Fitting a nanobody to phosphoribosyl-ATP pyrophosphatase

How does a binder grip a surface crowded with charge? This site on phosphoribosyl-ATP pyrophosphatase from Gammaproteobacteria joins an arginine-rich strand to helices bearing acidic, basic and nonpolar side chains. Covering charged groups strips away their water, a cost that new interactions must repay. All structures and binding outcomes here are computed predictions, and none comes from an assay.

Target sequence: MPGGRRAAVRQRRRLRPRDGLELQPEGTRRGGGDRVSNEGNGASADFLLELEAVIRSRAEAAPQESYTARLLGEGIQRVAQKFGEESVELALAAAAGDPRAVRAEAADVLYHLLVLLEGAGVSLAEVLEELRSRR

Starting nanobody: DVQLVESGGGLVQPGGSLRLSCAASGDIFSKYEMGWYRQAPGKQRELVATISPRGSIFYADSVKGRFTISRDNAKNTVYLQMNSLRPEDTAVYYCNALRFLGALESDDYWGQGTLVTVSS

Backbone model:
Amino acid sequence: MPGGRRAAVRQRRRLRPRDGLELQPEGTRRGGGDRVSNEGNGASADFLLELEAVIRSRAEAAPQESYTARLLGEGIQRVAQKFGEESVELALAAAAGDPRAVRAEAADVLYHLLVLLEGAGVSLAEVLEELRSRR
Amino acid sequence: DVQLVESGGGLVQPGGSLRLSCAASGDIFSKYEMGWYRQAPGKQRELVATISPRGSIFYADSVKGRFTISRDNAKNTVYLQMNSLRPEDTAVYYCNALRFLGALESDDYWGQGTLVTVSS
């Protein structure tokens, strides 16, 4: 029979990034990451396509190795709720008039939007074509 | 640092109830999403329920309507009330604290787990 089990607390762990494109967490190394000097207009657009590719690649990783893989593996309803939560944080930051928070929360929203699209089987290119088709 | 200590597991008959507790060290609920995960023998660990810093709650379909996650910020404790237990709920239940830090980084803590056995 199971004996009494003494509470032993597991140590924290950090998820480690890295496969495919080398993306940096916000506020770490590379001095502002791919926002390098405004980050030339074309480079910024290409970065969203690069981020989509990274997300697709990370979707194949083991969930314990990637937040992206874990979130997608937990299901589309979970992904959708996380996107909604980040969207609320962005709205609150905007209402508070905090540009630095708006920037950070908008980056989180963009990331989670791309994760949601991946889970739904919709590419960024398809979304852009939808926008382009509106007049 | 964050440490998570689960309690409340045990043996229960089908249809019964248990309440799991997870005591957290440190002031984490304003920044961390708290969650319960479970792992049955031979299966992958799966999400059961989460509660966000602002109180938004998610349940896996398999437990919705039977389990309730809640928290007590003053006690730094999160709970999982499990009602109408079934044999397929048998698993080790883990408390999790997760903070998204960016596209490639998150802060992630796990308790050591508490065993729940649902059996006649």

Each variant is compared with its parent, the best design so far. Residues belong to the nanobody unless marked as the target's, and CDR1, CDR2 and CDR3 are its binding loops. Numbering is sequential along each chain.

What happens when CDR3 receives F100I and S106D together?

Result: The variant ranks far lower, and its position on the target cannot be modelled reliably. In the parent, F100 lies against target Y67, D108, Y111 and H112, while S106 only grazes the surface. Removing a ring from that largely aromatic patch may be the cause, but the substitutions are not tested separately.

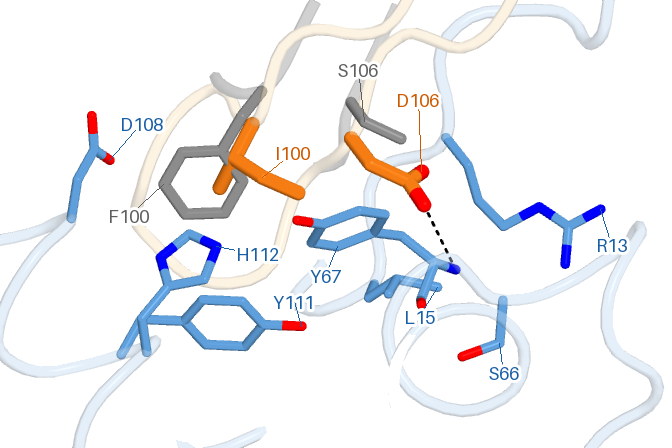
F100I and S106D near target R13, Y67, Y111 and H112, with old side chains gray, new ones orange and target residues blue. These views use one predicted model apiece and draw its polar contacts as dashes; the text goes by what most predictions agree on, which may be fewer bonds.

How does L104Y, in CDR3, affect binding?

Result: It is predicted to boost binding and is carried forward. Leucine touches target P17, whereas tyrosine touches target L15 as well and forms a hydrogen bond with it, backbone to backbone. The nanobody shifts, bringing D1 and E105 into salt bridges with target R10 and R12 respectively, although W110 leaves target R70. The larger side chain may help seat CDR3 along the target strand.

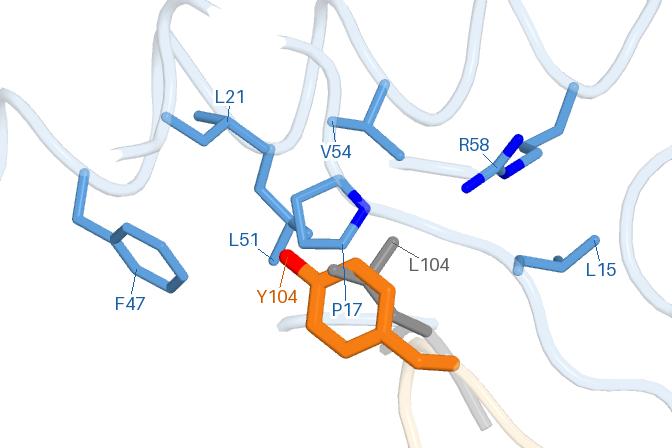
L104Y with target L15, P17, F47 and L51.

What follows from F58Y, which adds a hydroxyl to a CDR2 ring?

Result: The modelled interface deteriorates. Phenylalanine rests on target Q77, R78 and Q81. Tyrosine loses target Q77, and the backbone of neighbouring I57 loses its hydrogen bond to target Q81. The hydroxyl probably displaces a ring that fits well against the carbon portions of these polar side chains.

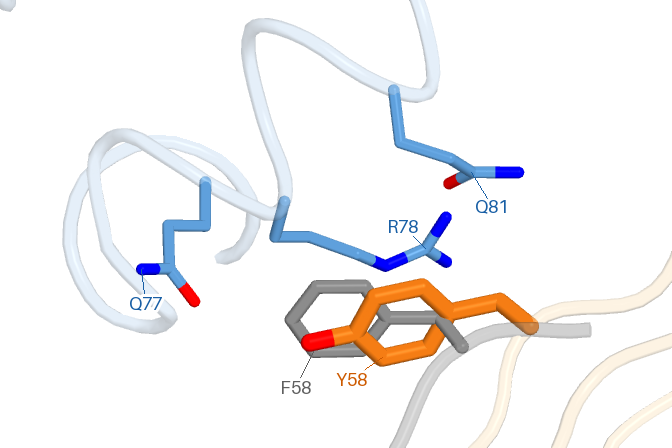
F58Y with target Q77, R78 and Q81.

Does the extra methyl group of S106T matter in CDR3?

Result: The variant ranks about level with the parent, which is retained. Both residues touch target Y67, but threonine lacks serine's backbone hydrogen bond to target R13. Framework contacts with target R6 and A8 also disappear. The contacts do not explain why these losses cost so little.

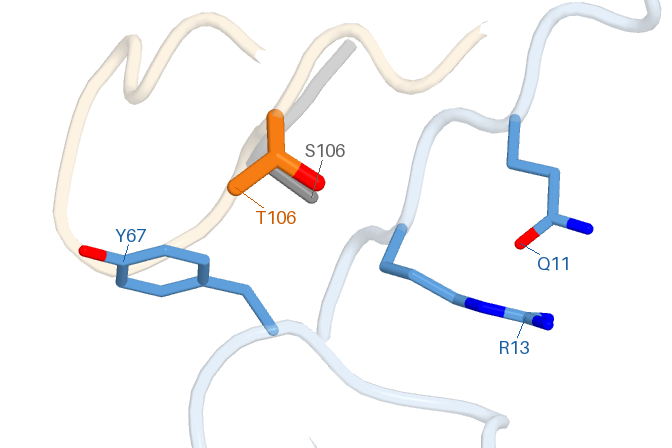
S106T with target Q11, R13 and Y67.

How does F58W in CDR2 fare alongside Y104L in CDR3?

Result: The pair is expected to reduce affinity sharply, and no dependable binding arrangement emerges. It alters both the ring lying on target Q77, R78 and Q81 and the ring beside target L15 and P17. Since Y104L restores the original leucine, this is simply the starting design with F58W. That points to tryptophan, perhaps too bulky here, as the reason the fit is lost.

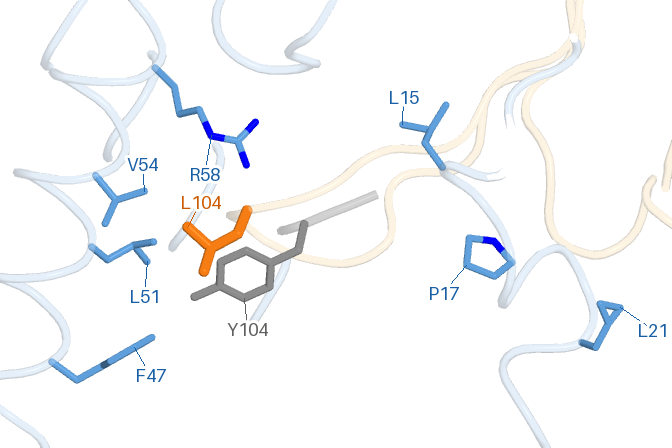
Y104L with target L15, P17, L51 and V54.

What does L101P do to the design by placing proline in CDR3?

Result: It ranks far lower, with no trustworthy model of the complex. L101 only brushes target R12, so lost side-chain contact is an unlikely explanation. Proline restricts the backbone and removes its amide hydrogen, which may distort the loop next to F100.

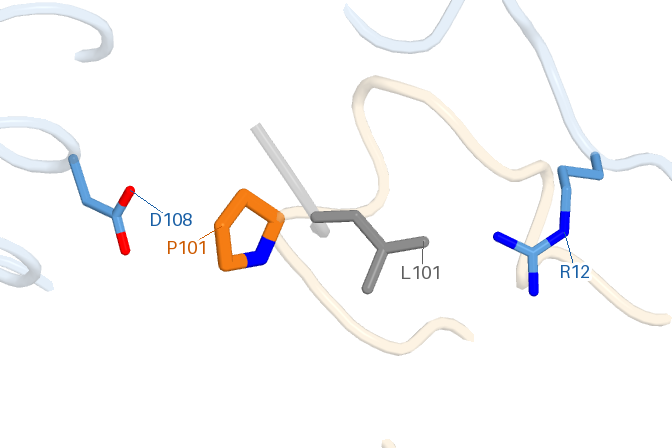
L101P laid onto the parent's pose, with target R12 and D108.

What is the effect of S52H in CDR2?

Result: Predicted binding is essentially unchanged, and serine stays. Histidine rests against target E85, which serine scarcely reaches, and S56 exchanges its packing on that glutamate for a hydrogen bond. W110 gains contact with target R70 as L98 loses it, and S106 leaves target Y67. The gains and losses plausibly cancel.

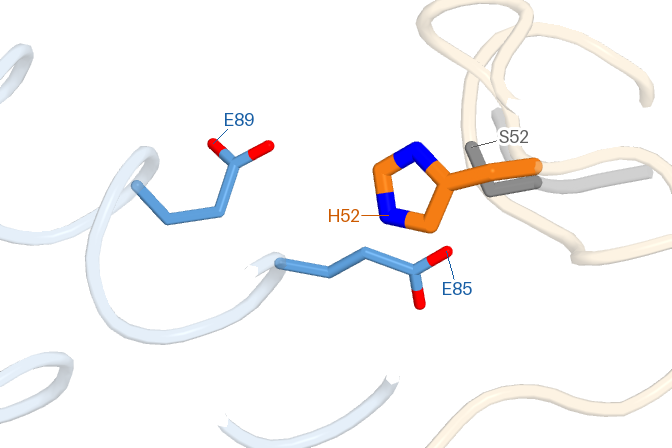
S52H with target E85 and E89.

What comes of combining F58Y in CDR2 with D108S in CDR3?

Result: The modelled interface deteriorates greatly. Tyrosine again gives up target Q77, and I57 again loses its bond to target Q81. The nanobody's D108 forms salt bridges with target R13 and R70 and a backbone hydrogen bond with target Q11, whereas serine offers only a hydrogen bond to target R70. Because F58Y alone costs less against the same parent, losing the aspartate probably adds to the damage.

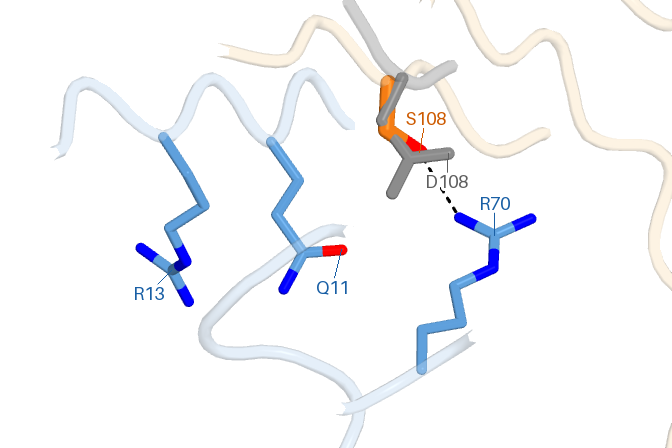
D108S with target Q11, R13 and R70.

How does the design respond to Y104G in CDR3?

Result: The substitution is predicted to diminish binding. Glycine makes only glancing contacts, giving up tyrosine's packing on target L15 and P17 and its backbone hydrogen bond. A103 also leaves target Y111, and E105 loses its salt bridge to target R12. A large side chain here seems to steady the surrounding loop.

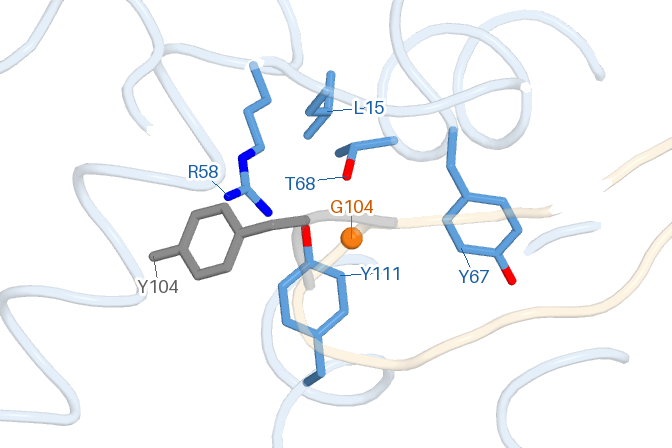
Y104G, with the parent laid onto the new pose, near target L15, R58, Y67 and Y111.

What happens when F58T puts a small polar residue into CDR2?

Result: The variant ranks lower. Threonine hydrogen-bonds to target Q81 but does not cover target Q77 and R78 as the ring does, and framework L47 loses contact with target E74 and R78. The new bond apparently cannot replace broad, flat packing.

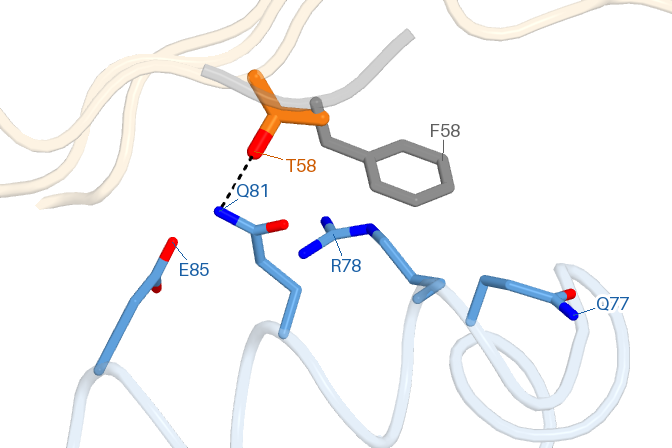
F58T with target Q77, R78, Q81 and E85.

What is the effect of reversing a CDR3 charge with D108R?

Result: It is expected to reduce affinity severely, and the nanobody can no longer be placed with any certainty. The parent's aspartate pairs with both target R13 and R70. An arginine in its place would bring a longer, positively charged side chain up to these two positive groups, so repulsion and crowding are likely causes.

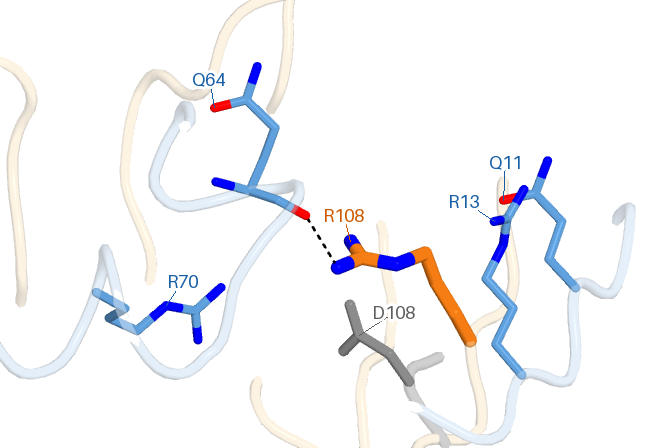
D108R with target Q11, R13, Q64 and R70.

How do I57T in CDR2 and A103P in CDR3 perform together?

Result: The modelled interface improves, and both substitutions pass into the new parent. Threonine keeps isoleucine's backbone hydrogen bond to target Q81. Proline keeps alanine's contact with target Y111, reaches target L51 and gains a backbone hydrogen bond to target R58. Elsewhere, S56 bonds to target Q81, while D107 loses a salt bridge to target R10. Proline may hold the loop in a useful shape against the nonpolar surface, but neither substitution is tested alone, so the credit belongs to the pair.

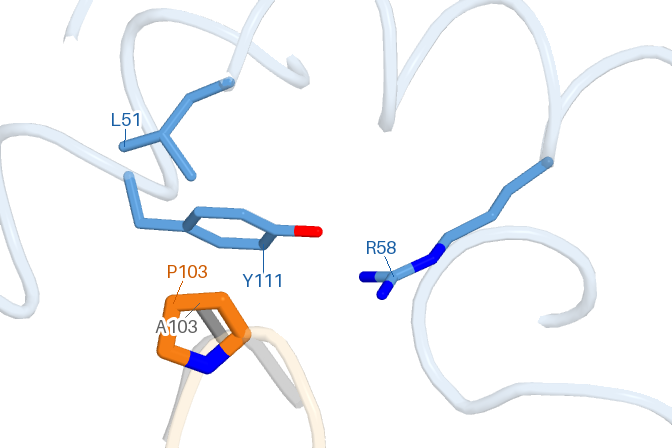
A103P with target L51, R58 and Y111.

Does D107H, which replaces another CDR3 aspartate, change the prediction?

Result: The variant ranks about the same, and the parent is kept. Aspartate forms a salt bridge with target R12, while histidine finds no lasting partner. The nanobody shifts, losing the salt bridges from E105 to target R12 and from D108 to target R13, along with the backbone bond of Y104. S56 gains a hydrogen bond to target E85, but the contacts do not readily account for the even outcome.

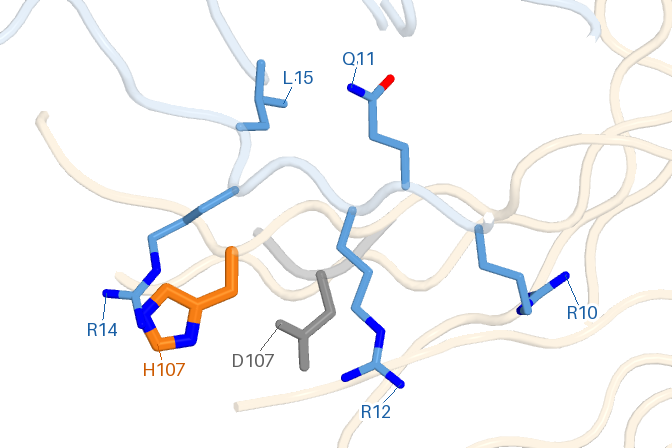
D107H with target R10, Q11, R12 and R14.

What follows from the adjacent CDR3 substitutions E105R and S106D?

Result: Expected affinity holds roughly steady, and neither is adopted. Position 105 trades a salt bridge with target R12 for a like charge close to it. At 106, aspartate replaces serine's backbone bond to target R13 with a salt bridge, stays against target Y67 and hydrogen-bonds to that residue's backbone. One change may offset the other. The tolerance of S106D here also suggests, without proving, that F100I is the more damaging half of the first variant.

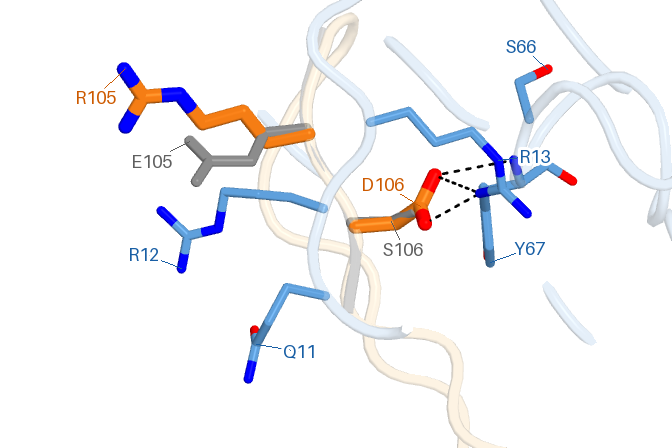
E105R and S106D with target R12, R13 and Y67.

How does L98F, near the base of CDR3, affect binding?

Result: It is predicted to diminish binding. Leucine touches both target Y67 and R70, whereas phenylalanine keeps only the tyrosine. A branched aliphatic side chain probably fits between the two better than a rigid ring does, even with an aromatic partner nearby.

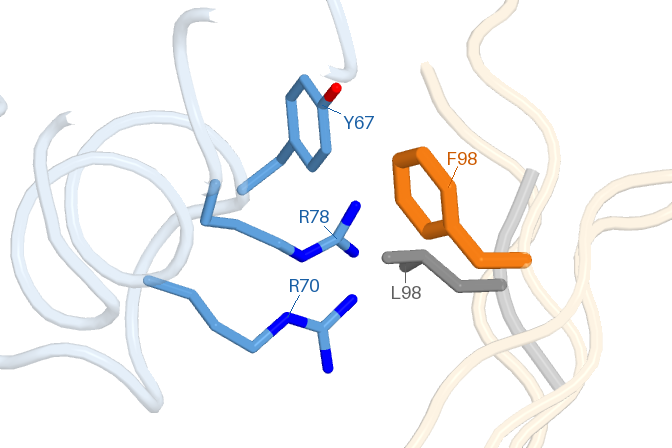
L98F with target Y67, R70 and R78.

What happens when P103K introduces a lysine into CDR3?

Result: The variant ranks far lower. Proline's packing on target L51 and Y111 and its backbone bond to target R58 all vanish, and lysine merely skims target F47. Y104, E105 and D108 lose their bonds to target L15, R12 and R13 respectively, although Y37 and Y104 pick up contacts elsewhere. A long, positive side chain probably suits neither the nonpolar patch nor the nearby arginine, and the loop seems to move as a consequence.

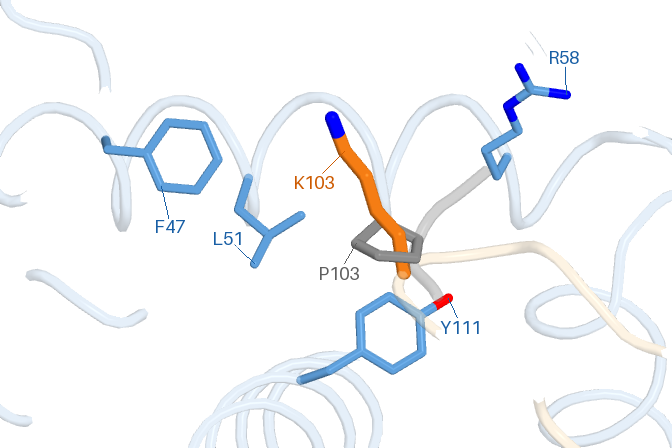
P103K with target F47, L51, R58 and Y111.

How does the design respond to D108Q, which exchanges a CDR3 acid for a neutral amide?

Result: The modelled interface deteriorates. Glutamine preserves the backbone bond to target Q11 and hydrogen-bonds to target Q11 and R70, but it cannot form aspartate's salt bridges with target R13 and R70. Together with the serine and arginine variants, this suggests that the negative charge itself matters here.

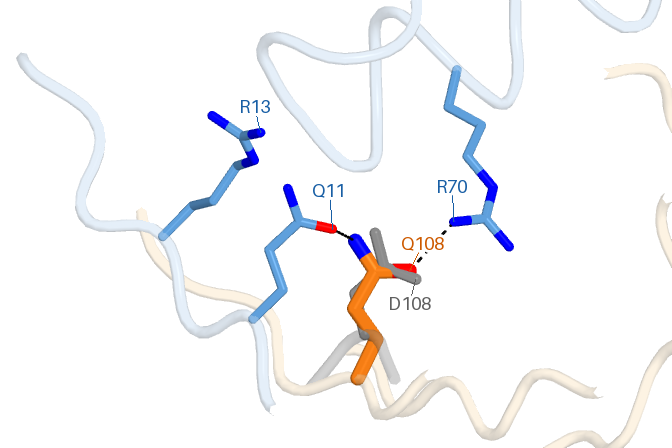
D108Q with target Q11, R13 and R70.

The best design overall carries I57T, A103P and L104Y. It ranks far higher than the starting nanobody, and its interface is predicted with confidence.

Final nanobody: DVQLVESGGGLVQPGGSLRLSCAASGDIFSKYEMGWYRQAPGKQRELVATISPRGSTFYADSVKGRFTISRDNAKNTVYLQMNSLRPEDTAVYYCNALRFLGPYESDDYWGQGTLVTVSS

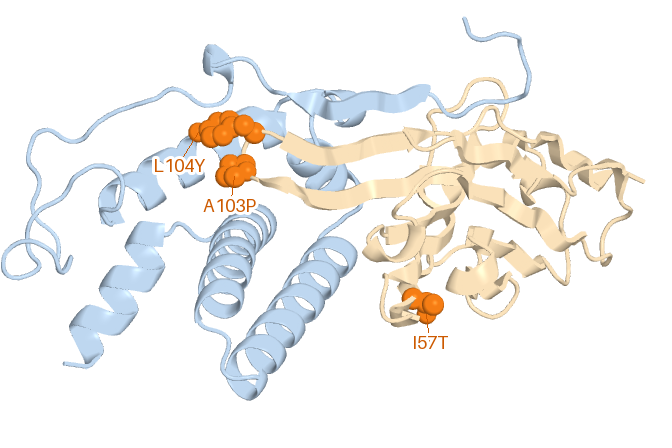
The final complex, with the target pale blue, the nanobody pale orange and the side chains of I57T, A103P and L104Y as orange spheres.

What does this target want from a binder? Along its basic strand, the predictions favor an extended CDR3 and adjoining framework, with Y104, S106, D108 and W110 bonding backbone to backbone with target L15, R13, Q11 and V9. They favor aspartate at 108, where it pairs with target R13 and R70. Positions 105 to 107 appear more forgiving.

Against the helices, the predictions favor closely fitted packing: phenylalanine at 58 over target Q77, R78 and Q81, and leucine at 98 on target Y67 and R70. F100 on the aromatic patch and P103 against target L51 and Y111, the latter adopted with T57, also look worth keeping, and tyrosine ranks above leucine or glycine at 104. E33 and R54 supply further modelled salt bridges, though no variant tests them.

The predictions disfavor tyrosine, tryptophan or threonine at 58, phenylalanine at 98, proline at 101, lysine at 103, glycine at 104, and neutralizing or reversing the charge at 108.